A nanobody against a YopX domain protein from Maribacter

A phenylalanine on an outer-facing strand marked the site on this YopX domain-containing protein from Maribacter sp. Other aromatic residues and a methionine lay around it, bordered by acidic side chains. All structures and outcomes described here came from a structure prediction model, and binding was never measured.

Target sequence: MKSQELRIGNWVDFEYGETERTYGFETQIEDAEDLVQIEHGNMKCRAIPLTKEWLEKFGFVKKTHSYTKDRISIKEQRKGYYFYHTGMEIKYVHQVQNLYYALTNEELTLKDETVIKD

Starting nanobody: QVQLQESGGGLVQAGGSLRLSCAASGSLSRLFYMGWYRQAPGKQREFVAISFRENTAYAGSVKGRFTISRDNAKNTVYLQMNSLEPEDTAVYYCNVEQYGVHYWGQGTQVTVSA

Here is the predicted structure of the unmutated complex.
């Protein structure tokens, strides 16, 4: 995964492990140093597959065949999630974050994790 | 250039508890894994627990009995070991990994008697 695909605040899965066991840590990119280290290959990470649970955590509301937040609608089809207006496939959590930011100039936040902000 | 100092090891009876500490100093970034490995006599060093930001992971053999915690202000990680069993007897090593480089402490002996 290239740092050019990512922004600060994007959710990624940081990988840890020395041998045959790998542990994943889903967390947000905190600063530019994270991006540099991902680009250089010193921080191993994977994109997080988009799921309905992630869309719901971001505050998207289920409609008949889509998930909607504000004016953004994402269709759910048998093989994945697609942006309504273009038909472009959205595969990963960070891609929905970046789409939302591009269209609204606001960051997606987790609906249930807004209790403590500092 | 990272230095690690473990403490808290010792002798304890089965069913007892111990708390290990590891303080890290030196050239630390904001992005590092801190955790614990252990090595029993005649065995290879094995993973015990790891802390990364707000997340933790445990080896299956210690899950539910051991708890890792972290004080980022002090760059210190703790391992609370409860319900200790003789098979937990080992040298416990603190580990820091940052940007693909591992740093190790000197180890602290934990001995669990029947």
């Amino acid at each position: 995964m290239k740092s050019q695909e990512l922004r600060i605040g994007n959710w990624v899965d940081f990988e840890y492990g020395e041998t045959e066991r790998t542990y994943g840590f889903e967390t947000q990119i905190e600063d530019a140093e994270d991006l540099v280290q991902i680009e250089h290959g010193n921080m191993k990470c994977r994109a997080i597959p988009l799921t309905k649970e992630w869309l719901e955590k971001f505050g998207f509301v289920k409609k008949t065949h889509s998930y909607t937040k504000d004016r953004i609608s994402i269709k759910e089809q048998r093989k994945g999630y697609y942006f309504y207006h273009t038909g472009m496939e959205i595969k990963y959590v960070h891609q929905v974050q970046n789409l939302y930011y591009a269209l609204t100039n606001e960051e997606l936040t987790l609906k249930d994790e807004t209790v403590i902000k500092d | 250039q990272v230095q690690l100092q473990e403490s808290g090891g010792g002798l304890v009876q089965a069913g007892g508890s111990l708390r290990l500490s590891c303080a890290a100093s030196g050239s630390l970034s904001r992005l590092f894994y801190m955790g614990w490995y252990r090595q029993a006599p005649g065995k290879q060093r094995e993973f015990v627990a790891i802390s990364f930001r707000e997340n933790t992971a445990y080896a299956g053999s210690v899950k539910g009995r051991f708890t890792i915690s972290r004080d980022n202000a002090k760059n210190t990680v703790y391992l609370q070991m409860n319900s200790l069993e003789p098979e937990d007897t080992a040298v416990y090593y603190c580990n820091v990994e940052q940007y693909g480089v591992h740093y190790w402490g000197q180890g602290t002996q934990v001995t669990v008697s029947a």

Residues are numbered sequentially along each chain, without an antibody scheme. The phenylalanine, F25, formed a patch with the target's F14, Y16, Y23 and M43, beside its acidic E30, D31, E33 and D34. The nanobody met this surface with all three CDR loops and its framework residues Y37 and F47. Each step made two swaps in the nanobody and was compared with the reference, the best design up to that point.

Step 1. R53A+N55R was predicted to diminish binding greatly. In CDR2, R53 had formed salt bridges with target E30 and D34 and a hydrogen bond to the target's Q28 backbone, while N55 lay against target F25. The variant could not be placed reliably, suggesting that an arginine two positions along was no substitute.

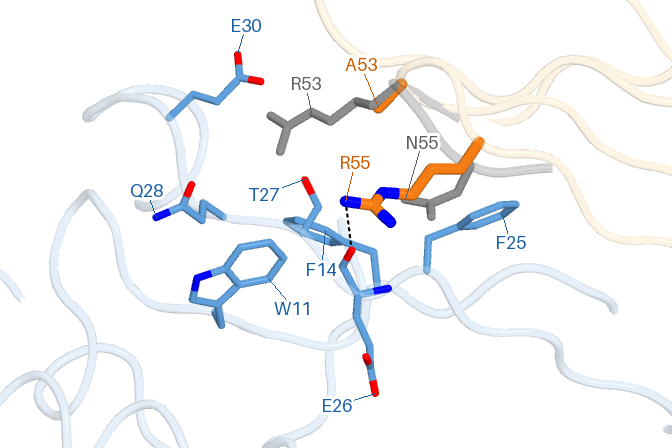
R53A+N55R near target F25, Q28 and E30, with old side chains in gray, new ones in orange and target residues in blue. These views use one predicted model apiece and draw its polar contacts as dashes; some don't hold up in repeat predictions, and the text doesn't count them.

Step 2. A57M+H102N gave a lower predicted affinity. Methionine in CDR2 met the same target rings as alanine, Y23 and F25, while CDR3 position 102 lost a faint contact with target Y16. The nanobody's N95 gained a hydrogen bond to that tyrosine, so the contacts offered no clear cause.

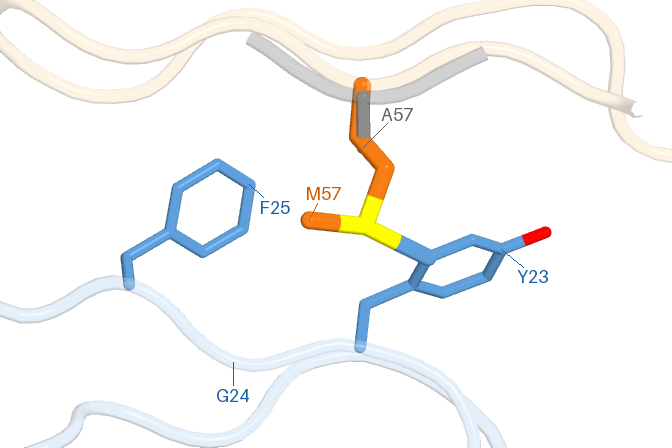
A57M beside target Y23 and F25.

Step 3. F52Y+A59S lowered predicted affinity sharply and left the binding mode uncertain. In CDR2, F52 had nestled among target F14, F25 and M43, whereas A59 only grazed target Y23. An added hydroxyl may have been costly in those nonpolar surroundings, although the swaps were not separated.

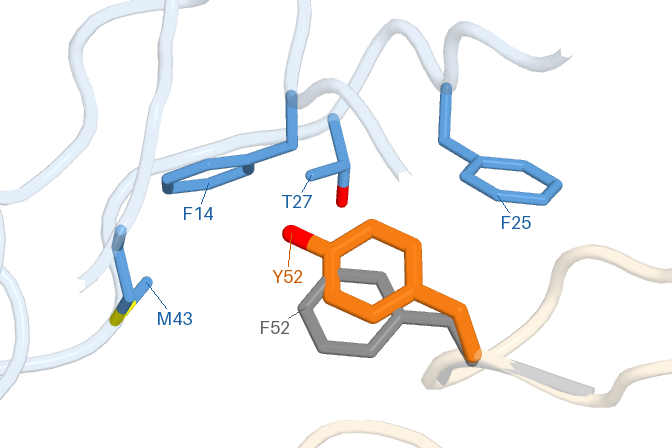
F52Y among target F14, F25, T27 and M43.

Step 4. F52L+N55Q was predicted to boost binding greatly, and became the reference. Leucine kept target F14 and F25 but released M43. Glutamine, one methylene longer than asparagine, stayed against target F25 and reached the target's E26 backbone with a hydrogen bond. A closer fit to the strand plausibly outweighed the loss of salt bridges to target D31 and D34, but neither swap could be credited alone.

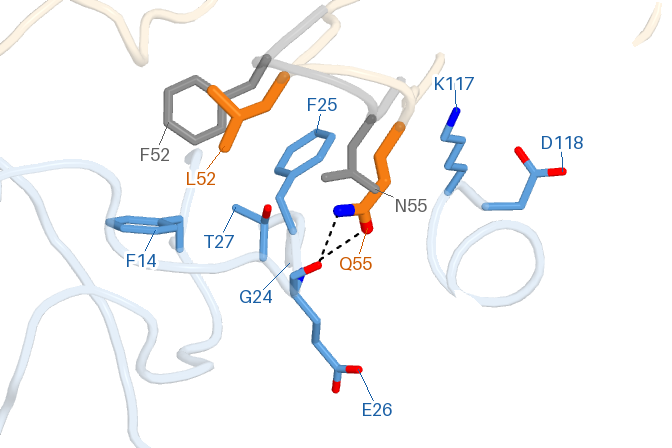
F52L+N55Q with target F14, F25, E26 and T27.

Step 5. T56V+Y99E was predicted to diminish binding. CDR2 position 56 merely brushed target F25 before and after. In CDR3, Y99 had rested against target E33, Q37 and M43 and hydrogen-bonded to target D34. Glutamate gave these up, touched target N42 and brought its charge close to target E33, a likely source of repulsion.

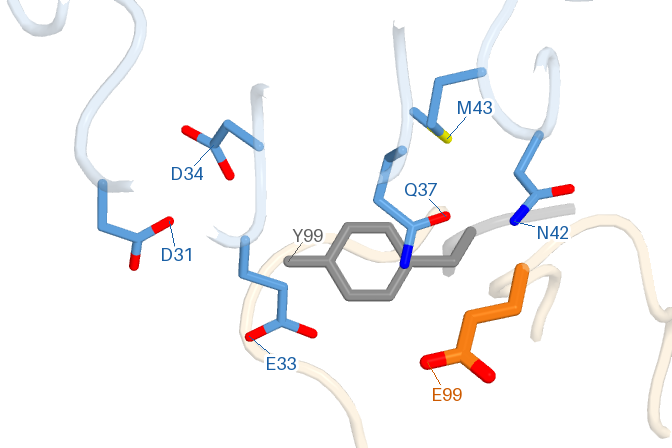
Y99E near target E33, D34, Q37 and N42.

Step 6. With Y33L+Q55W, predicted affinity fell steeply and no dependable complex emerged. In CDR1, Y33 had covered target Y16 and F25, a broad surface that leucine might not span. Tryptophan was probably too bulky to reproduce Q55's hydrogen bond to the target backbone.

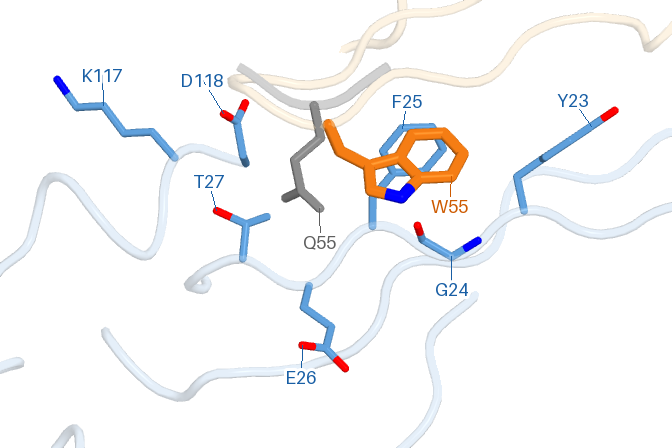
Q55W, laid onto the earlier pose, near target F25 and E26.

Step 7. L31F+L52T was predicted to diminish binding severely, leaving the nanobody's position unresolved. L31, in CDR1, had touched target F14, D34 and M43, and L52 had touched target F14 and F25. A rigid ring and a short polar side chain may each have suited this shared patch less well than leucine.

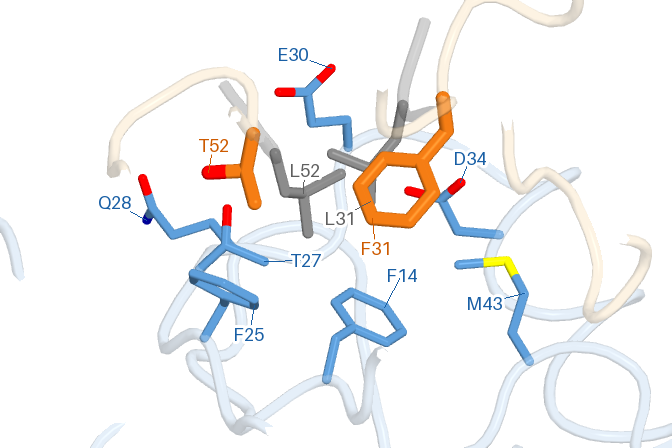
L31F+L52T around target F14, F25, D34 and M43.

Step 8. I50Y+G100T had a far lower predicted affinity and no trustworthy pose. I50, in CDR2, had sat against target Y16 and F25, perhaps with little room for a ring. G100, in CDR3, had made a backbone-to-backbone hydrogen bond with target N42, which may have relied on glycine's flexibility.

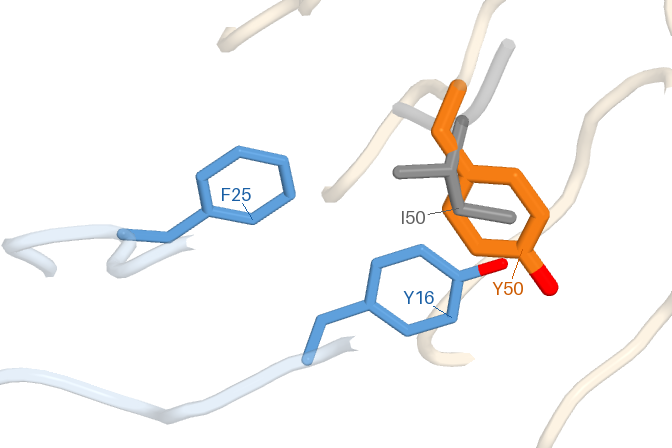
I50Y beside target Y16 and F25.

Step 9. L31I+E97Q was predicted to diminish binding greatly. The nanobody shifted, and isoleucine, which branches nearer the backbone, held none of leucine's contacts. In CDR3, Q97 traded a marginal contact with target Y16 for a hydrogen bond to the target's N42 backbone. The nanobody's R30 gained two salt bridges, but its Y33 left target F25 and its Y37 lost a hydrogen bond to target Y16.

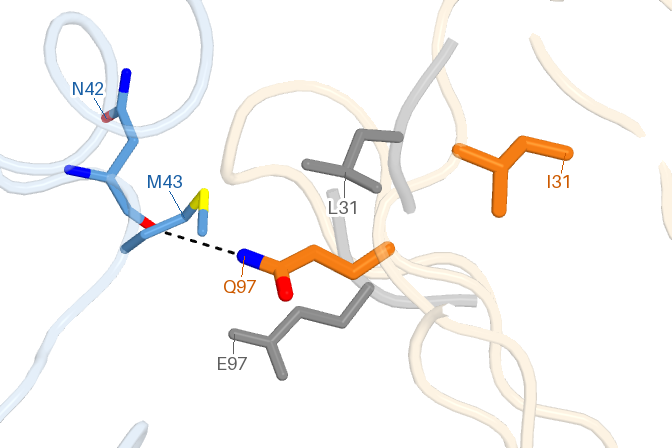
L31I+E97Q near target N42 and M43, with the old binder laid onto the new pose.

Step 10. For L52Y+G100D, predicted affinity was much lower. Tyrosine kept target F14 and F25 and added T27, but the nanobody's L31 lost target F14, possibly crowded out. Aspartate touched target N42 without glycine's backbone hydrogen bond, and the nanobody's Y99 lost its bond to target D34. Two regained salt bridges apparently did not compensate.

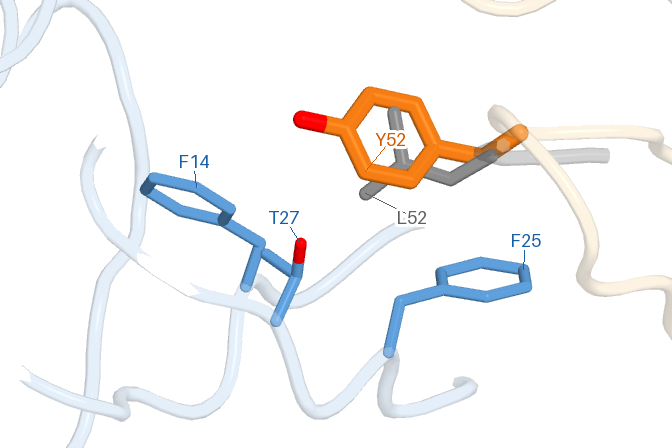
L52Y with target F14, F25 and T27.

Step 11. R53K+H102Q was predicted to boost binding, and became the reference. Lysine preserved the salt bridge with target E30 while dropping arginine's hydrogen bonds to target T27 and Q28. Q102 made no lasting contact, and the nanobody's Y99 settled against target D34. These contacts did not readily explain the gain, but suggested that charge mattered more than hydrogen bonding at position 53.

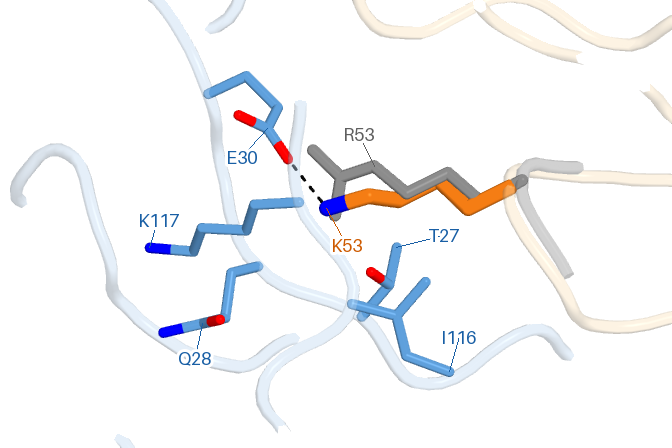
R53K near target T27, Q28 and E30.

Step 12. Y33S+Q55E brought a large drop in predicted affinity, with no reliable placement. Serine removed a tyrosine that had covered target Y16 and F25 and hydrogen-bonded to the target's E15 backbone. Glutamate kept glutamine's shape but lacked its amide donor and added negative charge near an acidic surface.

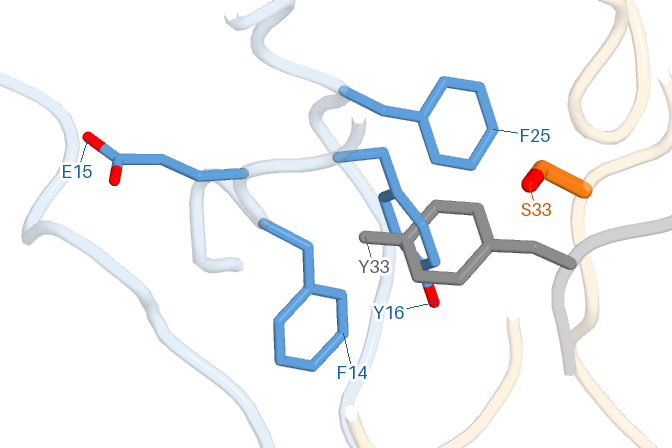
Y33S beside target E15, Y16 and F25.

Step 13. Y33I+I50W was predicted to diminish binding greatly, and the complex was poorly defined. Both original residues had rested on target Y16 and F25. Moving the aromatic bulk from position 33 to 50 evidently did not restore that fit, and isoleucine had no hydroxyl to offer the target backbone.

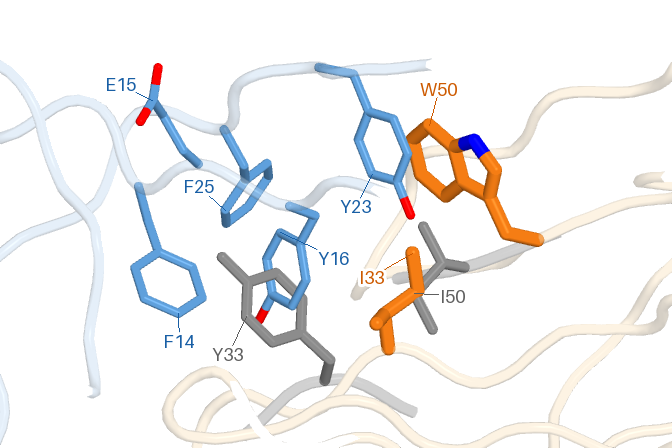
Y33I+I50W around target E15, Y16 and F25.

Step 14. R30K+Y99V left predicted affinity far lower. In CDR1, R30 had leaned on target E30, whereas lysine only skimmed target D31. Valine, probably too short to replace tyrosine along the target's helix, just reached target Q37 and N42. The neighboring G100 lost its backbone hydrogen bond as well.

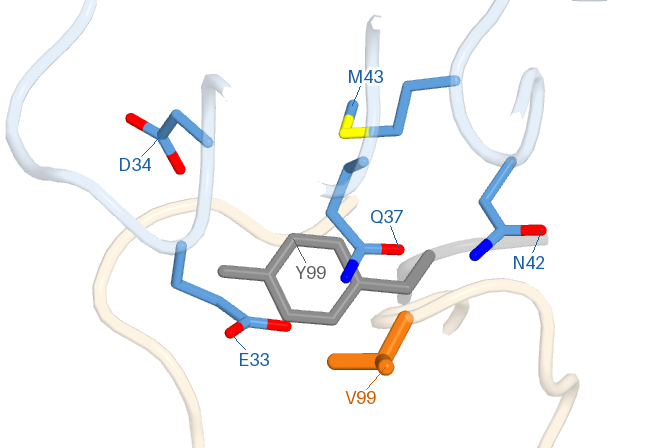
Y99V near target E33, D34, Q37 and N42.

Step 15. L31Y+Y58S was predicted to diminish binding markedly. Tyrosine made hydrogen bonds to target E30 and the target's Q28 backbone but abandoned target F14 and M43. CDR2 position 58 remained at the fringe of target Y23. New polar bonds seemed a poor exchange for leucine's nonpolar contacts, although losing the Y58 ring could also have mattered.

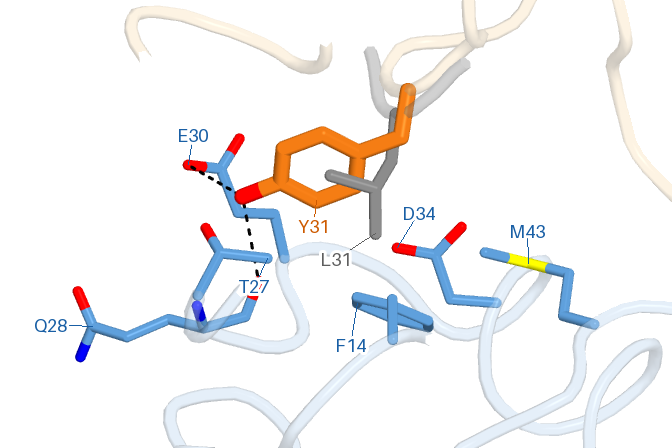
L31Y among target F14, Q28, E30 and M43.

Step 16. Q55F+E97I reduced predicted affinity greatly and yielded no credible pose. Phenylalanine might have matched target F25, but its ring could not hydrogen-bond to the target's E26 backbone. E97 had scarcely reached target Y16, so any cost of isoleucine there may have been indirect.

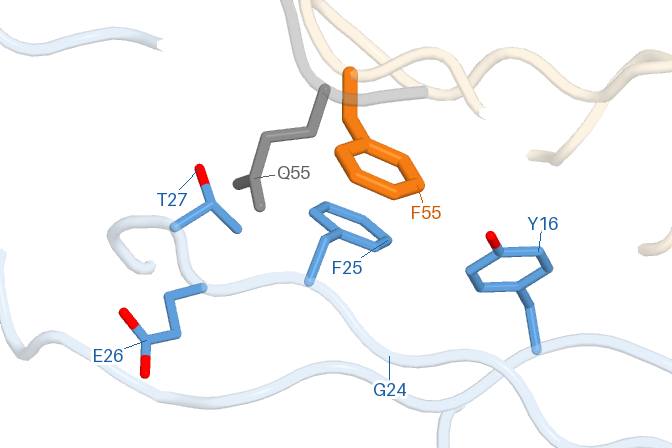
Q55F beside target F25 and E26.

Step 17. A59L+Y99M was predicted to diminish binding strongly. Leucine stayed peripheral, grazing target R21 and Y23. Methionine retained only target Q37 from tyrosine's contacts, and the nanobody's G100 again lost its bond to target N42. The tyrosine may therefore have helped hold CDR3 in place.

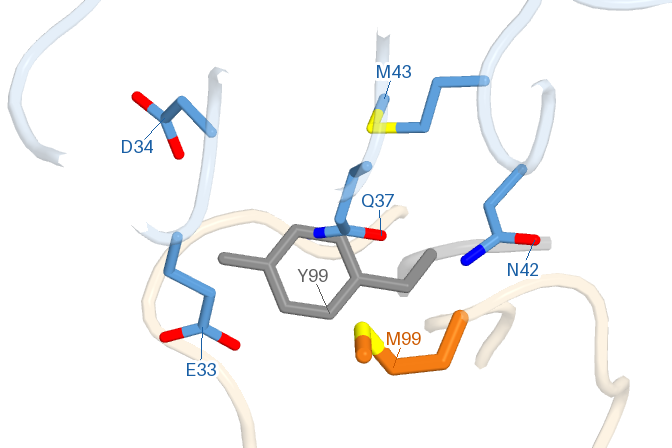
Y99M near target D34, Q37 and N42.

Step 18. With L31Y+Y33W, predicted affinity was far lower and the pose indeterminate. Both CDR1 side chains grew, replacing the leucine against target F14 and M43 and the tyrosine across target Y16 and F25. Crowding was a plausible cause, and tryptophan also lacked tyrosine's hydroxyl.

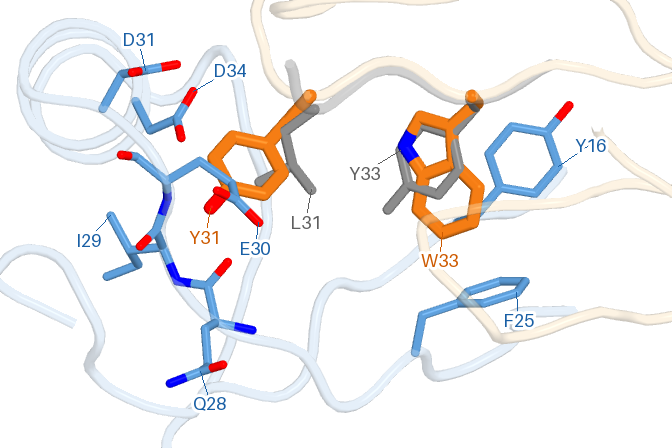
L31Y+Y33W, laid onto the earlier pose, near target Y16, F25, E30 and D34.

The best design overall was the reference from step 11, carrying F52L+R53K+N55Q+H102Q. Its interface was modelled with confidence, and its predicted affinity was far higher than that of the starting nanobody.

Final nanobody: QVQLQESGGGLVQAGGSLRLSCAASGSLSRLFYMGWYRQAPGKQREFVAISLKEQTAYAGSVKGRFTISRDNAKNTVYLQMNSLEPEDTAVYYCNVEQYGVQYWGQGTQVTVSA

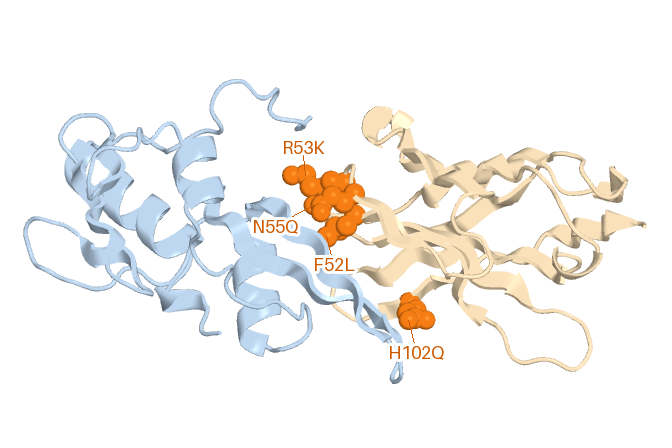
The final complex, with the target in pale blue, the nanobody in pale orange and side chains that differ from the start as orange spheres.

The predictions favored a close, mostly nonpolar cover for the target's F14, Y16, Y23, F25 and M43. On the nanobody, this meant leucines at 31 and 52, isoleucine at 50, alanine at 57 and tyrosine at 33, supported by the unvaried framework residues Y37 and F47. Around that core they favored a neutral glutamine at 55 to reach the target's E26 backbone, a positive charge at 53 facing target E30, tyrosine at 99 against target E33, D34 and Q37, and glycine at 100 beside target N42.

Because swaps came in pairs, these preferences remained inferences. The changes to avoid appeared to be new rings at nanobody positions 31, 50 or 55, hydroxyl-bearing residues at 52, acids at 55, 99 or 100, and replacement of either Y33 or Y99. Extra salt bridges at the rim did not rescue predicted affinity when the nonpolar fit was disturbed.